Client: The target is the anti-sigma factor antagonist from Nitrospirales, possibly just one domain of it: MLAVREHSQHNTKILDLSGCFDANSKLGLEVAILGAKEMGCQHIILNFSDISWIDSLGLGQLFLWYHKMRPHHVHLSIVSPQPTVKDLLESTHLSEIVPIYQSENEALEAHLQSPSS

The starting nanobody, numbered sequentially along its chain, is: QVQLQESGGGLVQAGGSLRLSCATSTHISDLLIVAWFRQAPGKEREFVAVLWVEFNFTDYANSVKNRFTISRDNAKNTVYLQMNSLKPEDTAVYYCAASNIDDFSGDYDDLKNWGQGTQVTVSS

The predicted pose of the binder on its target:
Amino acid sequence: MLAVREHSQHNTKILDLSGCFDANSKLGLEVAILGAKEMGCQHIILNFSDISWIDSLGLGQLFLWYHKMRPHHVHLSIVSPQPTVKDLLESTHLSEIVPIYQSENEALEAHLQSPSS
Amino acid sequence: QVQLQESGGGLVQAGGSLRLSCATSTHISDLLIVAWFRQAPGKEREFVAVLWVEFNFTDYANSVKNRFTISRDNAKNTVYLQMNSLKPEDTAVYYCAASNIDDFSGDYDDLKNWGQGTQVTVSS
Repeated sequence: MLAVREHSQHNTKILDLSGCFDANSKLGLEVAILGAKEMGCQHIILNFSDISWIDSLGLGQLFLWYHKMRPHHVHLSIVSPQPTVKDLLESTHLSEIVPIYQSENEALEAHLQSPSS
Repeated sequence: QVQLQESGGGLVQAGGSLRLSCATSTHISDLLIVAWFRQAPGKEREFVAVLWVEFNFTDYANSVKNRFTISRDNAKNTVYLQMNSLKPEDTAVYYCAASNIDDFSGDYDDLKNWGQGTQVTVSS
């Protein structure tokens, strides 16, 4: 089960995620991401510091939301993944479309410096 | 709508190889995901292999890992399942399935476009 806590900083929504990122996380993630989009956020930070495990269906949900948010100019990034999760995100090349940072501040700074694409 | 047609099934002895083909009615790059499933008589349909198209990421059921390989040929709009070291337990009807970004629900079992299947029979 995925748990989601939210907070905002300007046009960025930060989602503090905990638990497992698998097939059961579909609804919780959908509600949070669509909620952020409806509030007009341009950037959604997925805080992975408390994510203990991710499988191929969890990865699929990240790919899905990357593609669904691109037309709306909403950018996703991941912060603070644990080492085993980080290695998986990099080996599957998800990090090439959803950037990974060590902290919220790094993600916020990178987004402000990056031209919208 | 994506239309899918499997081919390449048949009878093979244990230890042998077959390559299944899944012809797609659209360019493969328009798809998000293509997967293979199988269903043996009296059993539930089970996941075999998946290809996430954009990043060429693949995954497999444990029972076929290192024996089966999913691949594609964009010029022919065809996805393949190479099946090596076949066992009698691999006997089943094999289905390909696919979704694009608009109809994928986030679960392999809920793919919206399915082929009609091709029979693979592995004799001992």

Consultant: Every structure and binding outcome we discuss comes from computation, and none has been measured.

Client: What does I101T do in the nanobody's CDR3?

Consultant: Predicted binding is essentially unchanged. Threonine is smaller and more polar than isoleucine, but neither the starting design nor this mutant has a reliable placement on the target, so there are no contacts to compare. The starting design remains the baseline.

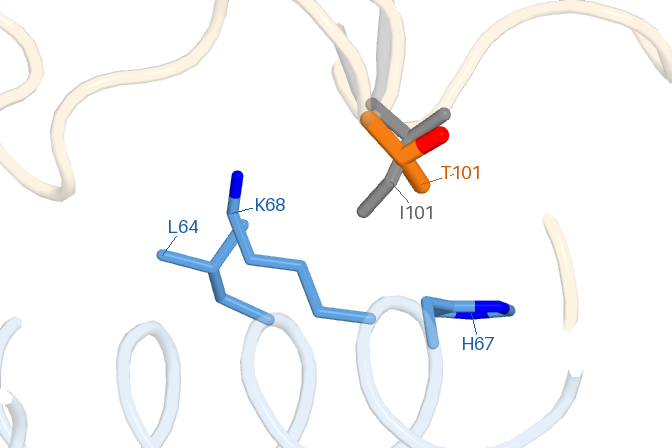
I101T is shown near target L64, H67 and K68, with the old side chain in gray, the new one in orange and the target's residues in blue. In every panel, a dashed line is a polar contact in that particular model; the text goes by what most predictions agree on, which may be fewer bonds.

Client: And Y108M, further along CDR3?

Consultant: That substitution is computed to be unfavorable, and Y108 stays. It exchanges an aromatic ring and its hydroxyl for a flexible hydrophobic chain. With the binding geometry uncertain both before and after, no particular contact can be blamed.

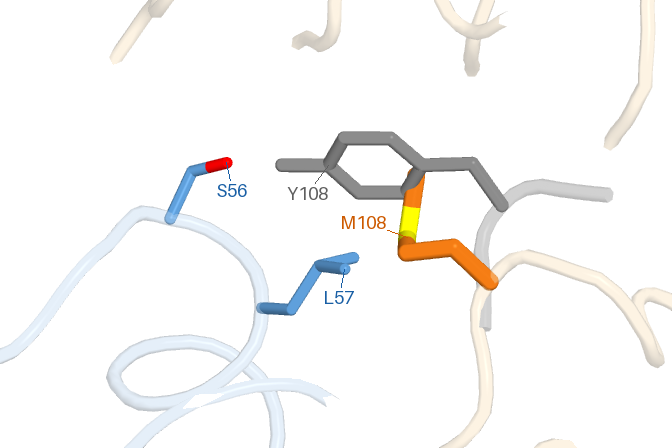
Y108M is shown with target S56 and L57.

Client: How about E54N in CDR2?

Consultant: It comes out about level in the prediction, so the baseline keeps E54. Asparagine removes the negative charge and shortens the side chain. The mutant does have a modelled pose, with N54 against target F63, but this brings no clear advantage.

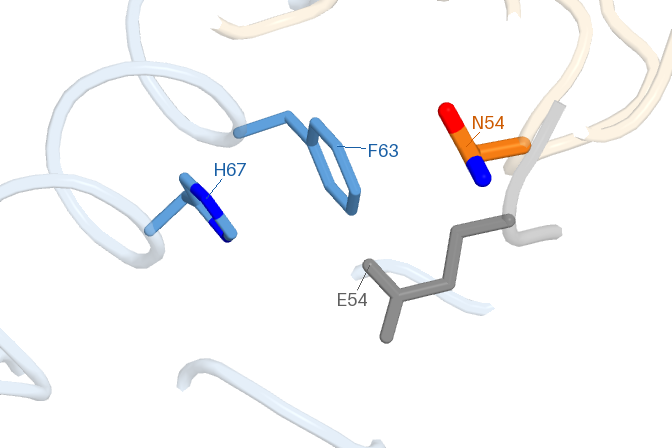
E54N is shown with target F63 and H67.

Client: What happens with Y108T?

Consultant: Predicted binding is weaker, so it is set aside. Again there is no dependable pose to interpret. Since neither hydrophobic methionine nor hydroxyl-bearing threonine stands in for tyrosine, the ring may matter, whether to the interface or to the loop's own shape.

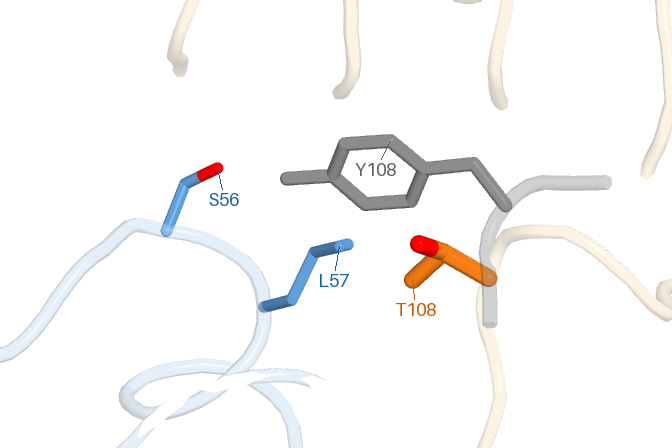
Y108T is shown with target S56 and L57.

Client: What about L32F in CDR1?

Consultant: It is predicted to strengthen binding greatly, and it becomes the baseline. Where the leucine version had no trustworthy pose, this mutant settles onto the target with F32 against F63, a helix residue. A broad, rigid ring can cover more of an exposed aromatic side chain than leucine can, which plausibly helps anchor the nanobody.

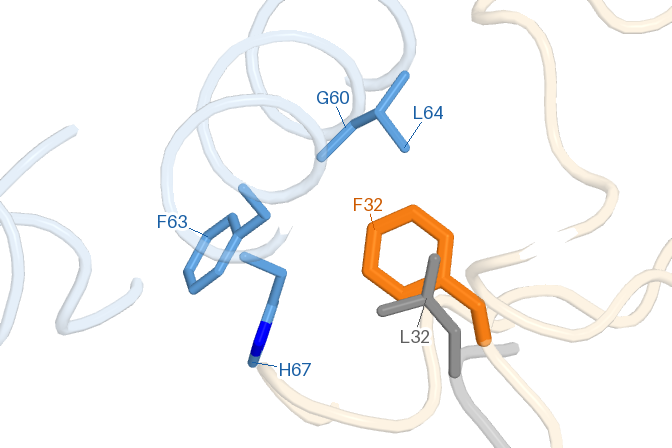
L32F is shown with target G60, F63, L64 and H67.

Client: With F32 in place, how does I101R fare?

Consultant: It comes out far behind in the prediction. In the baseline, I101 rests against target L64 and H67, whereas the arginine mutant loses any reliable pose. A long, charged side chain probably suits this largely nonpolar spot much less than a compact hydrocarbon does. I101 is retained.

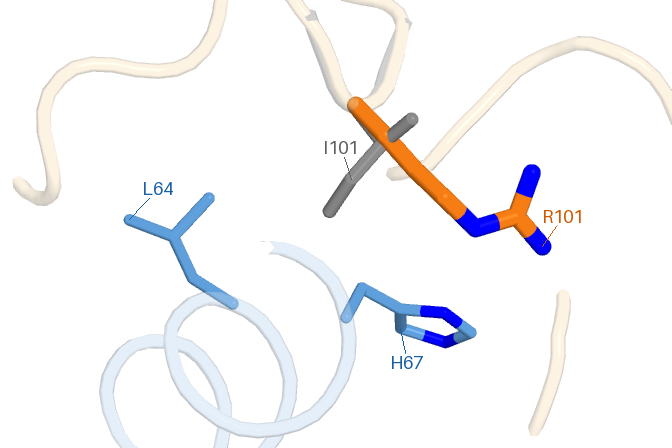
I101R, laid onto the earlier design's pose, is shown with target L64 and H67.

Client: What is the effect of F55A in CDR2?

Consultant: Predicted binding is weaker, and the baseline stands. F55 lies across target L59, G60, F63 and T92, while alanine reaches only F63. In CDR3, the S105 backbone gains a hydrogen bond to target K26, and the G106 backbone loses one to target Q61. The likeliest cost is that a methyl group leaves uncovered much of the surface the ring buried.

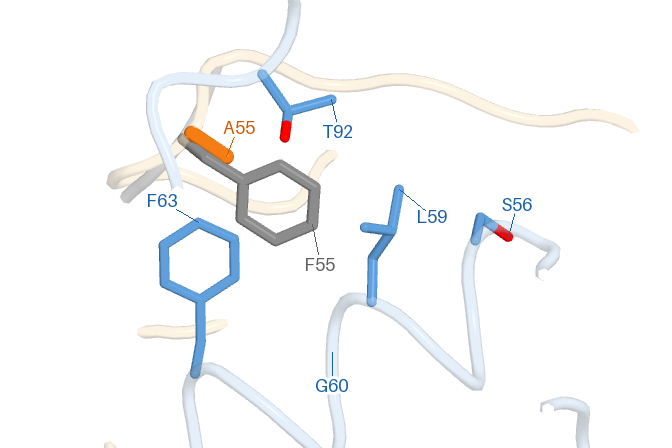
F55A is shown with target S56, L59, G60, F63 and T92.

Client: And F55R at the same position?

Consultant: This is computed to be strongly unfavorable, so F55 stays. Arginine keeps the contact with target F63 and forms a salt bridge with target E96, and the S105 backbone bond to K26 appears again. However, the contacts with L59, G60 and T92 go, and the nanobody's W52 and F57 lose their packing against target L57 and S56, respectively. A salt bridge apparently cannot make up for disturbing this hydrophobic cluster.

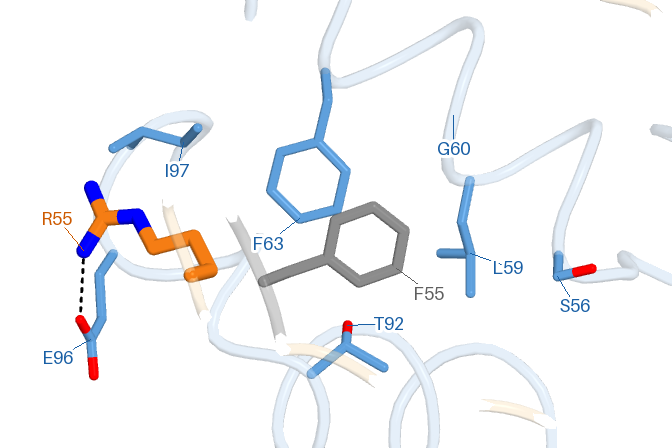
F55R is shown with target S56, L59, G60, F63, T92, E96 and I97.

Client: What does the nanobody's F57Y do, also in CDR2?

Consultant: The mutant comes out ahead in the prediction and takes over as the baseline, alongside F32. Phenylalanine touches target S56 and T92, and tyrosine keeps both while also reaching L88. No new hydrogen bond is seen for the hydroxyl, so the benefit may simply come from a slightly longer side chain fitting the surface more fully.

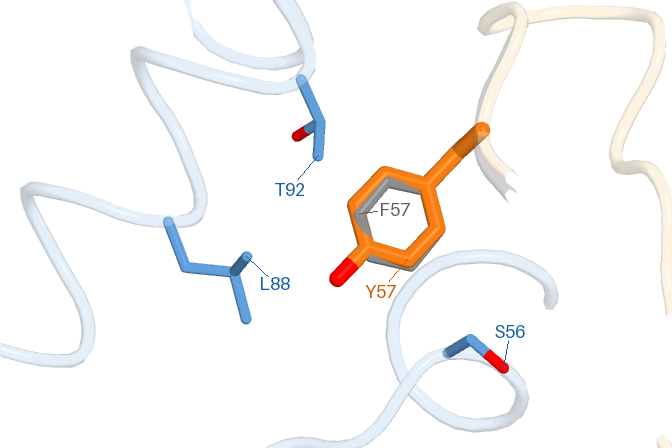
F57Y is shown with target S56, L88 and T92.

Client: How does D59E in the nanobody's CDR2 compare?

Consultant: It is predicted to weaken binding sharply, and D59 is kept. Both aspartate and glutamate sit against target S56 and hydrogen-bond to it, so the contacts do not explain the result. The extra methylene might strain the geometry or add flexibility, but that is conjecture.

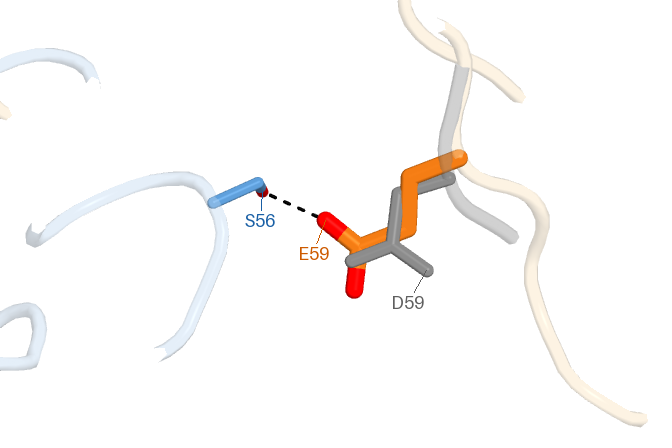
D59E is shown with target S56.

Client: What about W52I in that loop?

Consultant: Predicted binding is far weaker, so the tryptophan stays. W52 hydrogen-bonds to target S56 and nestles against S56, L57 and G60. With isoleucine, the complex can no longer be placed with confidence. Tryptophan offers both a wide, flat face and a hydrogen-bond donor. Isoleucine removes them together, so their separate contributions are unknown.

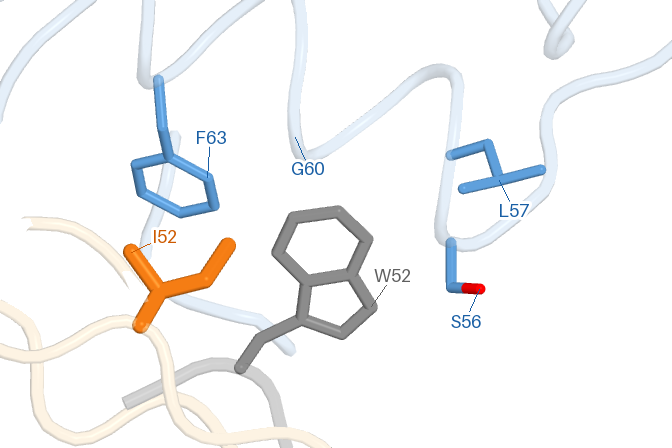
W52I is shown with target S56, L57, G60 and F63.

Client: How does E54V turn out?

Consultant: The substitution is computed to be roughly neutral and is not carried forward. In this baseline, E54 touches target F63 and H67 and hydrogen-bonds to H67. Valine keeps only the F63 contact, but the nanobody's D102 picks up a hydrogen bond to H67, and I101 gains contact with F63. Those adjustments may offset the loss.

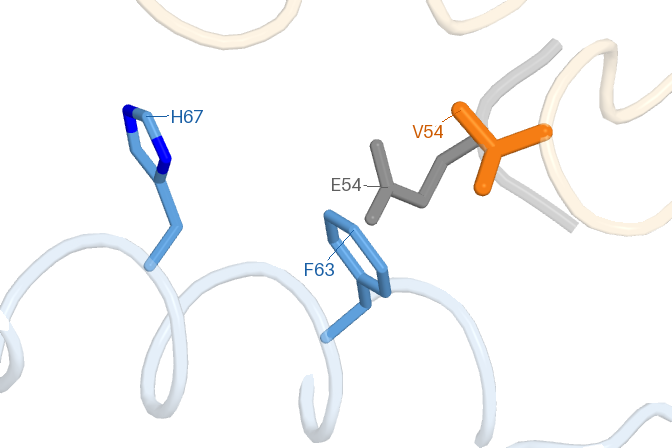
E54V is shown with target F63 and H67.

Client: And S105G in CDR3?

Consultant: Predicted binding is stronger, and this mutant becomes the baseline, retaining F32 and Y57. Serine hydrogen-bonds to target K26, while glycine only grazes K26 and L64. Meanwhile, the neighboring F104 of the nanobody gains contact with target G60. Glycine allows backbone shapes that other residues resist, so it may let the loop seat that ring more closely, which would outweigh the lost bond.

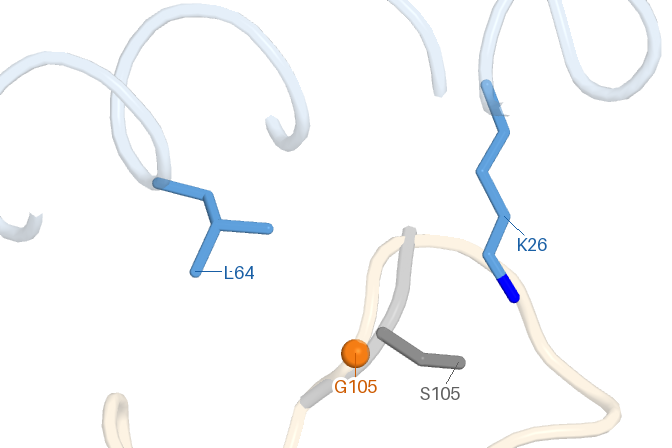
S105G is shown with target K26 and L64.

Client: What does E54F do on this baseline?

Consultant: Predicted binding hardly changes, and E54 remains. Phenylalanine contacts target F63 but gives up glutamate's packing and hydrogen bond with H67. The nanobody's D102 again bonds to H67, and Y57 gains target L59, while F104 loses G60. With asparagine, valine and phenylalanine each about level with its own baseline, position 54 seems tolerant of both size and polarity.

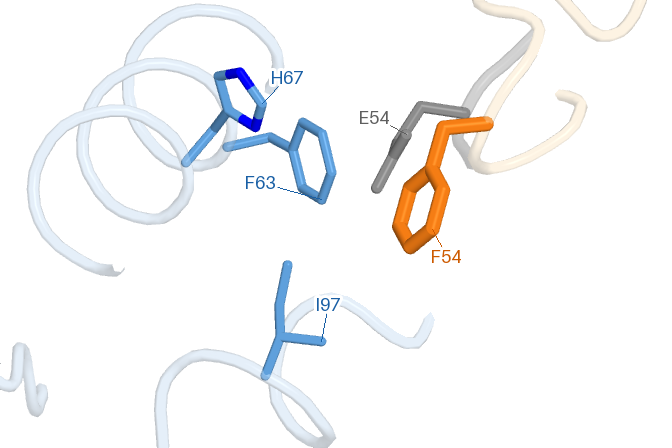
E54F is shown with target F63, H67 and I97.

Client: What about I101K?

Consultant: It is computed to be highly unfavorable, and I101 stays. Isoleucine contacts target L64 and H67, but lysine keeps only H67. The nanobody's F32 shifts from target G60 to L64, and E54 loses its packing with F63 and H67. Together with the arginine result, this suggests that long, positively charged side chains fit poorly here. The neutral threonine result says little, because it came before there was a reliable pose.

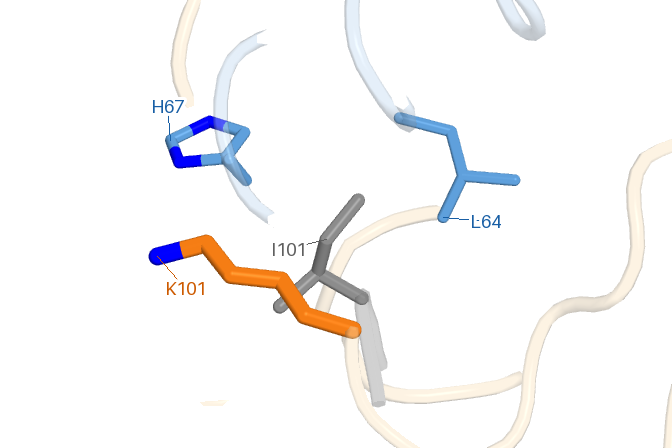
I101K is shown with target L64 and H67.

Client: How does the nanobody's D59P fare?

Consultant: It falls far behind the baseline in the prediction and is dropped. Proline still touches target S56 but cannot make aspartate's hydrogen bond, and W52 loses both its bond and its packing with S56. F32 moves from target G60 to L64, while F55 gains target I97 and Y57 gains target L59. The interface appears to shift once the S56 bonds are gone, and proline may also constrain the backbone.

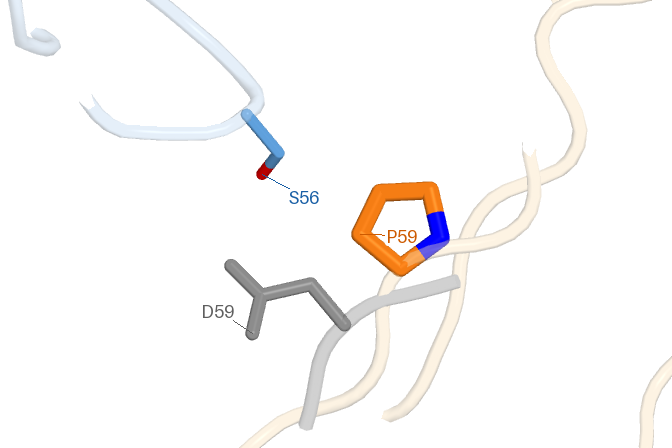
D59P is shown with target S56.

Client: And D59S?

Consultant: Predicted binding is much weaker, so the baseline keeps D59. Serine hardly reaches target S56, and W52 again loses its bond and packing there, now gaining target F63. F32 again trades G60 for L64, and F55 gains I97. The similar shift without proline suggests that D59 helps hold W52 in place. Since glutamate also fares badly, aspartate's exact reach seems to matter, beyond its charge alone.

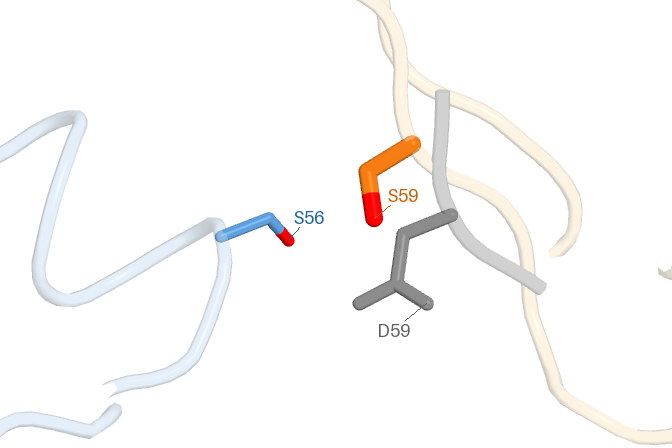
D59S is shown with target S56.

Client: What is the outcome of G106T in CDR3?

Consultant: It is predicted to weaken binding severely, and G106 is retained. The glycine backbone hydrogen-bonds to target Q61, whereas the threonine mutant has no credible pose. A branched side chain may crowd the target helix or prevent the backbone turn that this bond needs.

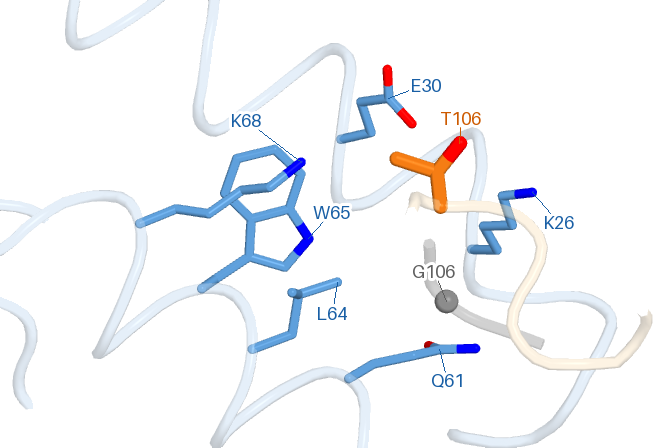
G106T, laid onto the earlier design's pose, is shown with target K26, E30, Q61, L64, W65 and K68.

Client: Which design is best overall?

Consultant: The one carrying L32F, F57Y and S105G. Its predicted binding is far stronger than that of the start, although confidence in the modelled interface is only moderate. Its sequence is: QVQLQESGGGLVQAGGSLRLSCATSTHISDLFIVAWFRQAPGKEREFVAVLWVEFNYTDYANSVKNRFTISRDNAKNTVYLQMNSLKPEDTAVYYCAASNIDDFGGDYDDLKNWGQGTQVTVSS

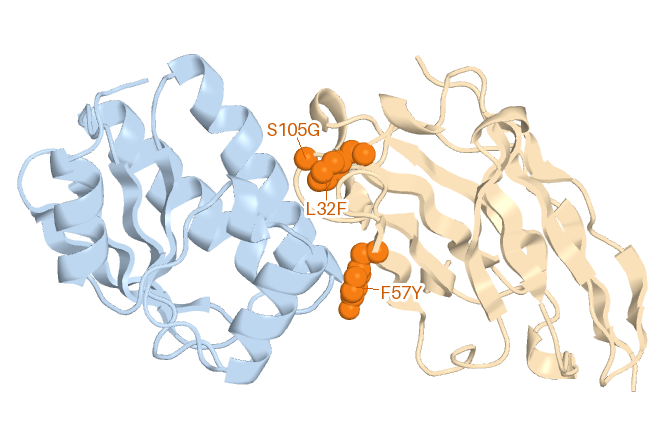
The whole final complex is shown with the target in pale blue, the nanobody in pale orange and the side chains that differ from the start as orange spheres.

Client: What does this target want from a binder?

Consultant: The predictions favor aromatic and hydrophobic cover over the helical face running from target S56 to H67. On the nanobody, that means F32 against G60 and F63, W52 against S56, L57 and G60, and F55 across L59, G60, F63 and T92. Tyrosine at 57 extends the cover to L88, and nonpolar I101 meets L64 and H67. F104 lies against L57, G60 and L64, and Y108 against L57, though F104 is untested and Y108 was varied only without a reliable pose.

The favored polar contacts are specific: W52 and D59 both hydrogen-bond to target S56, and the G106 backbone bonds to Q61. Glycine is preferred over serine at 105 and over threonine at 106. D107 touches target K26 and D110 forms a salt bridge with it, but neither is tested. Position 54 has room for variety.

The predictions argue against shrinking the rings at 52 and 55, placing positive charge at 55 or 101, adding bulk at 106, and replacing D59, even with glutamate. Here, a new salt bridge does not make up for lost hydrophobic packing, while giving up a hydrogen bond can pay when a nearby ring fits better.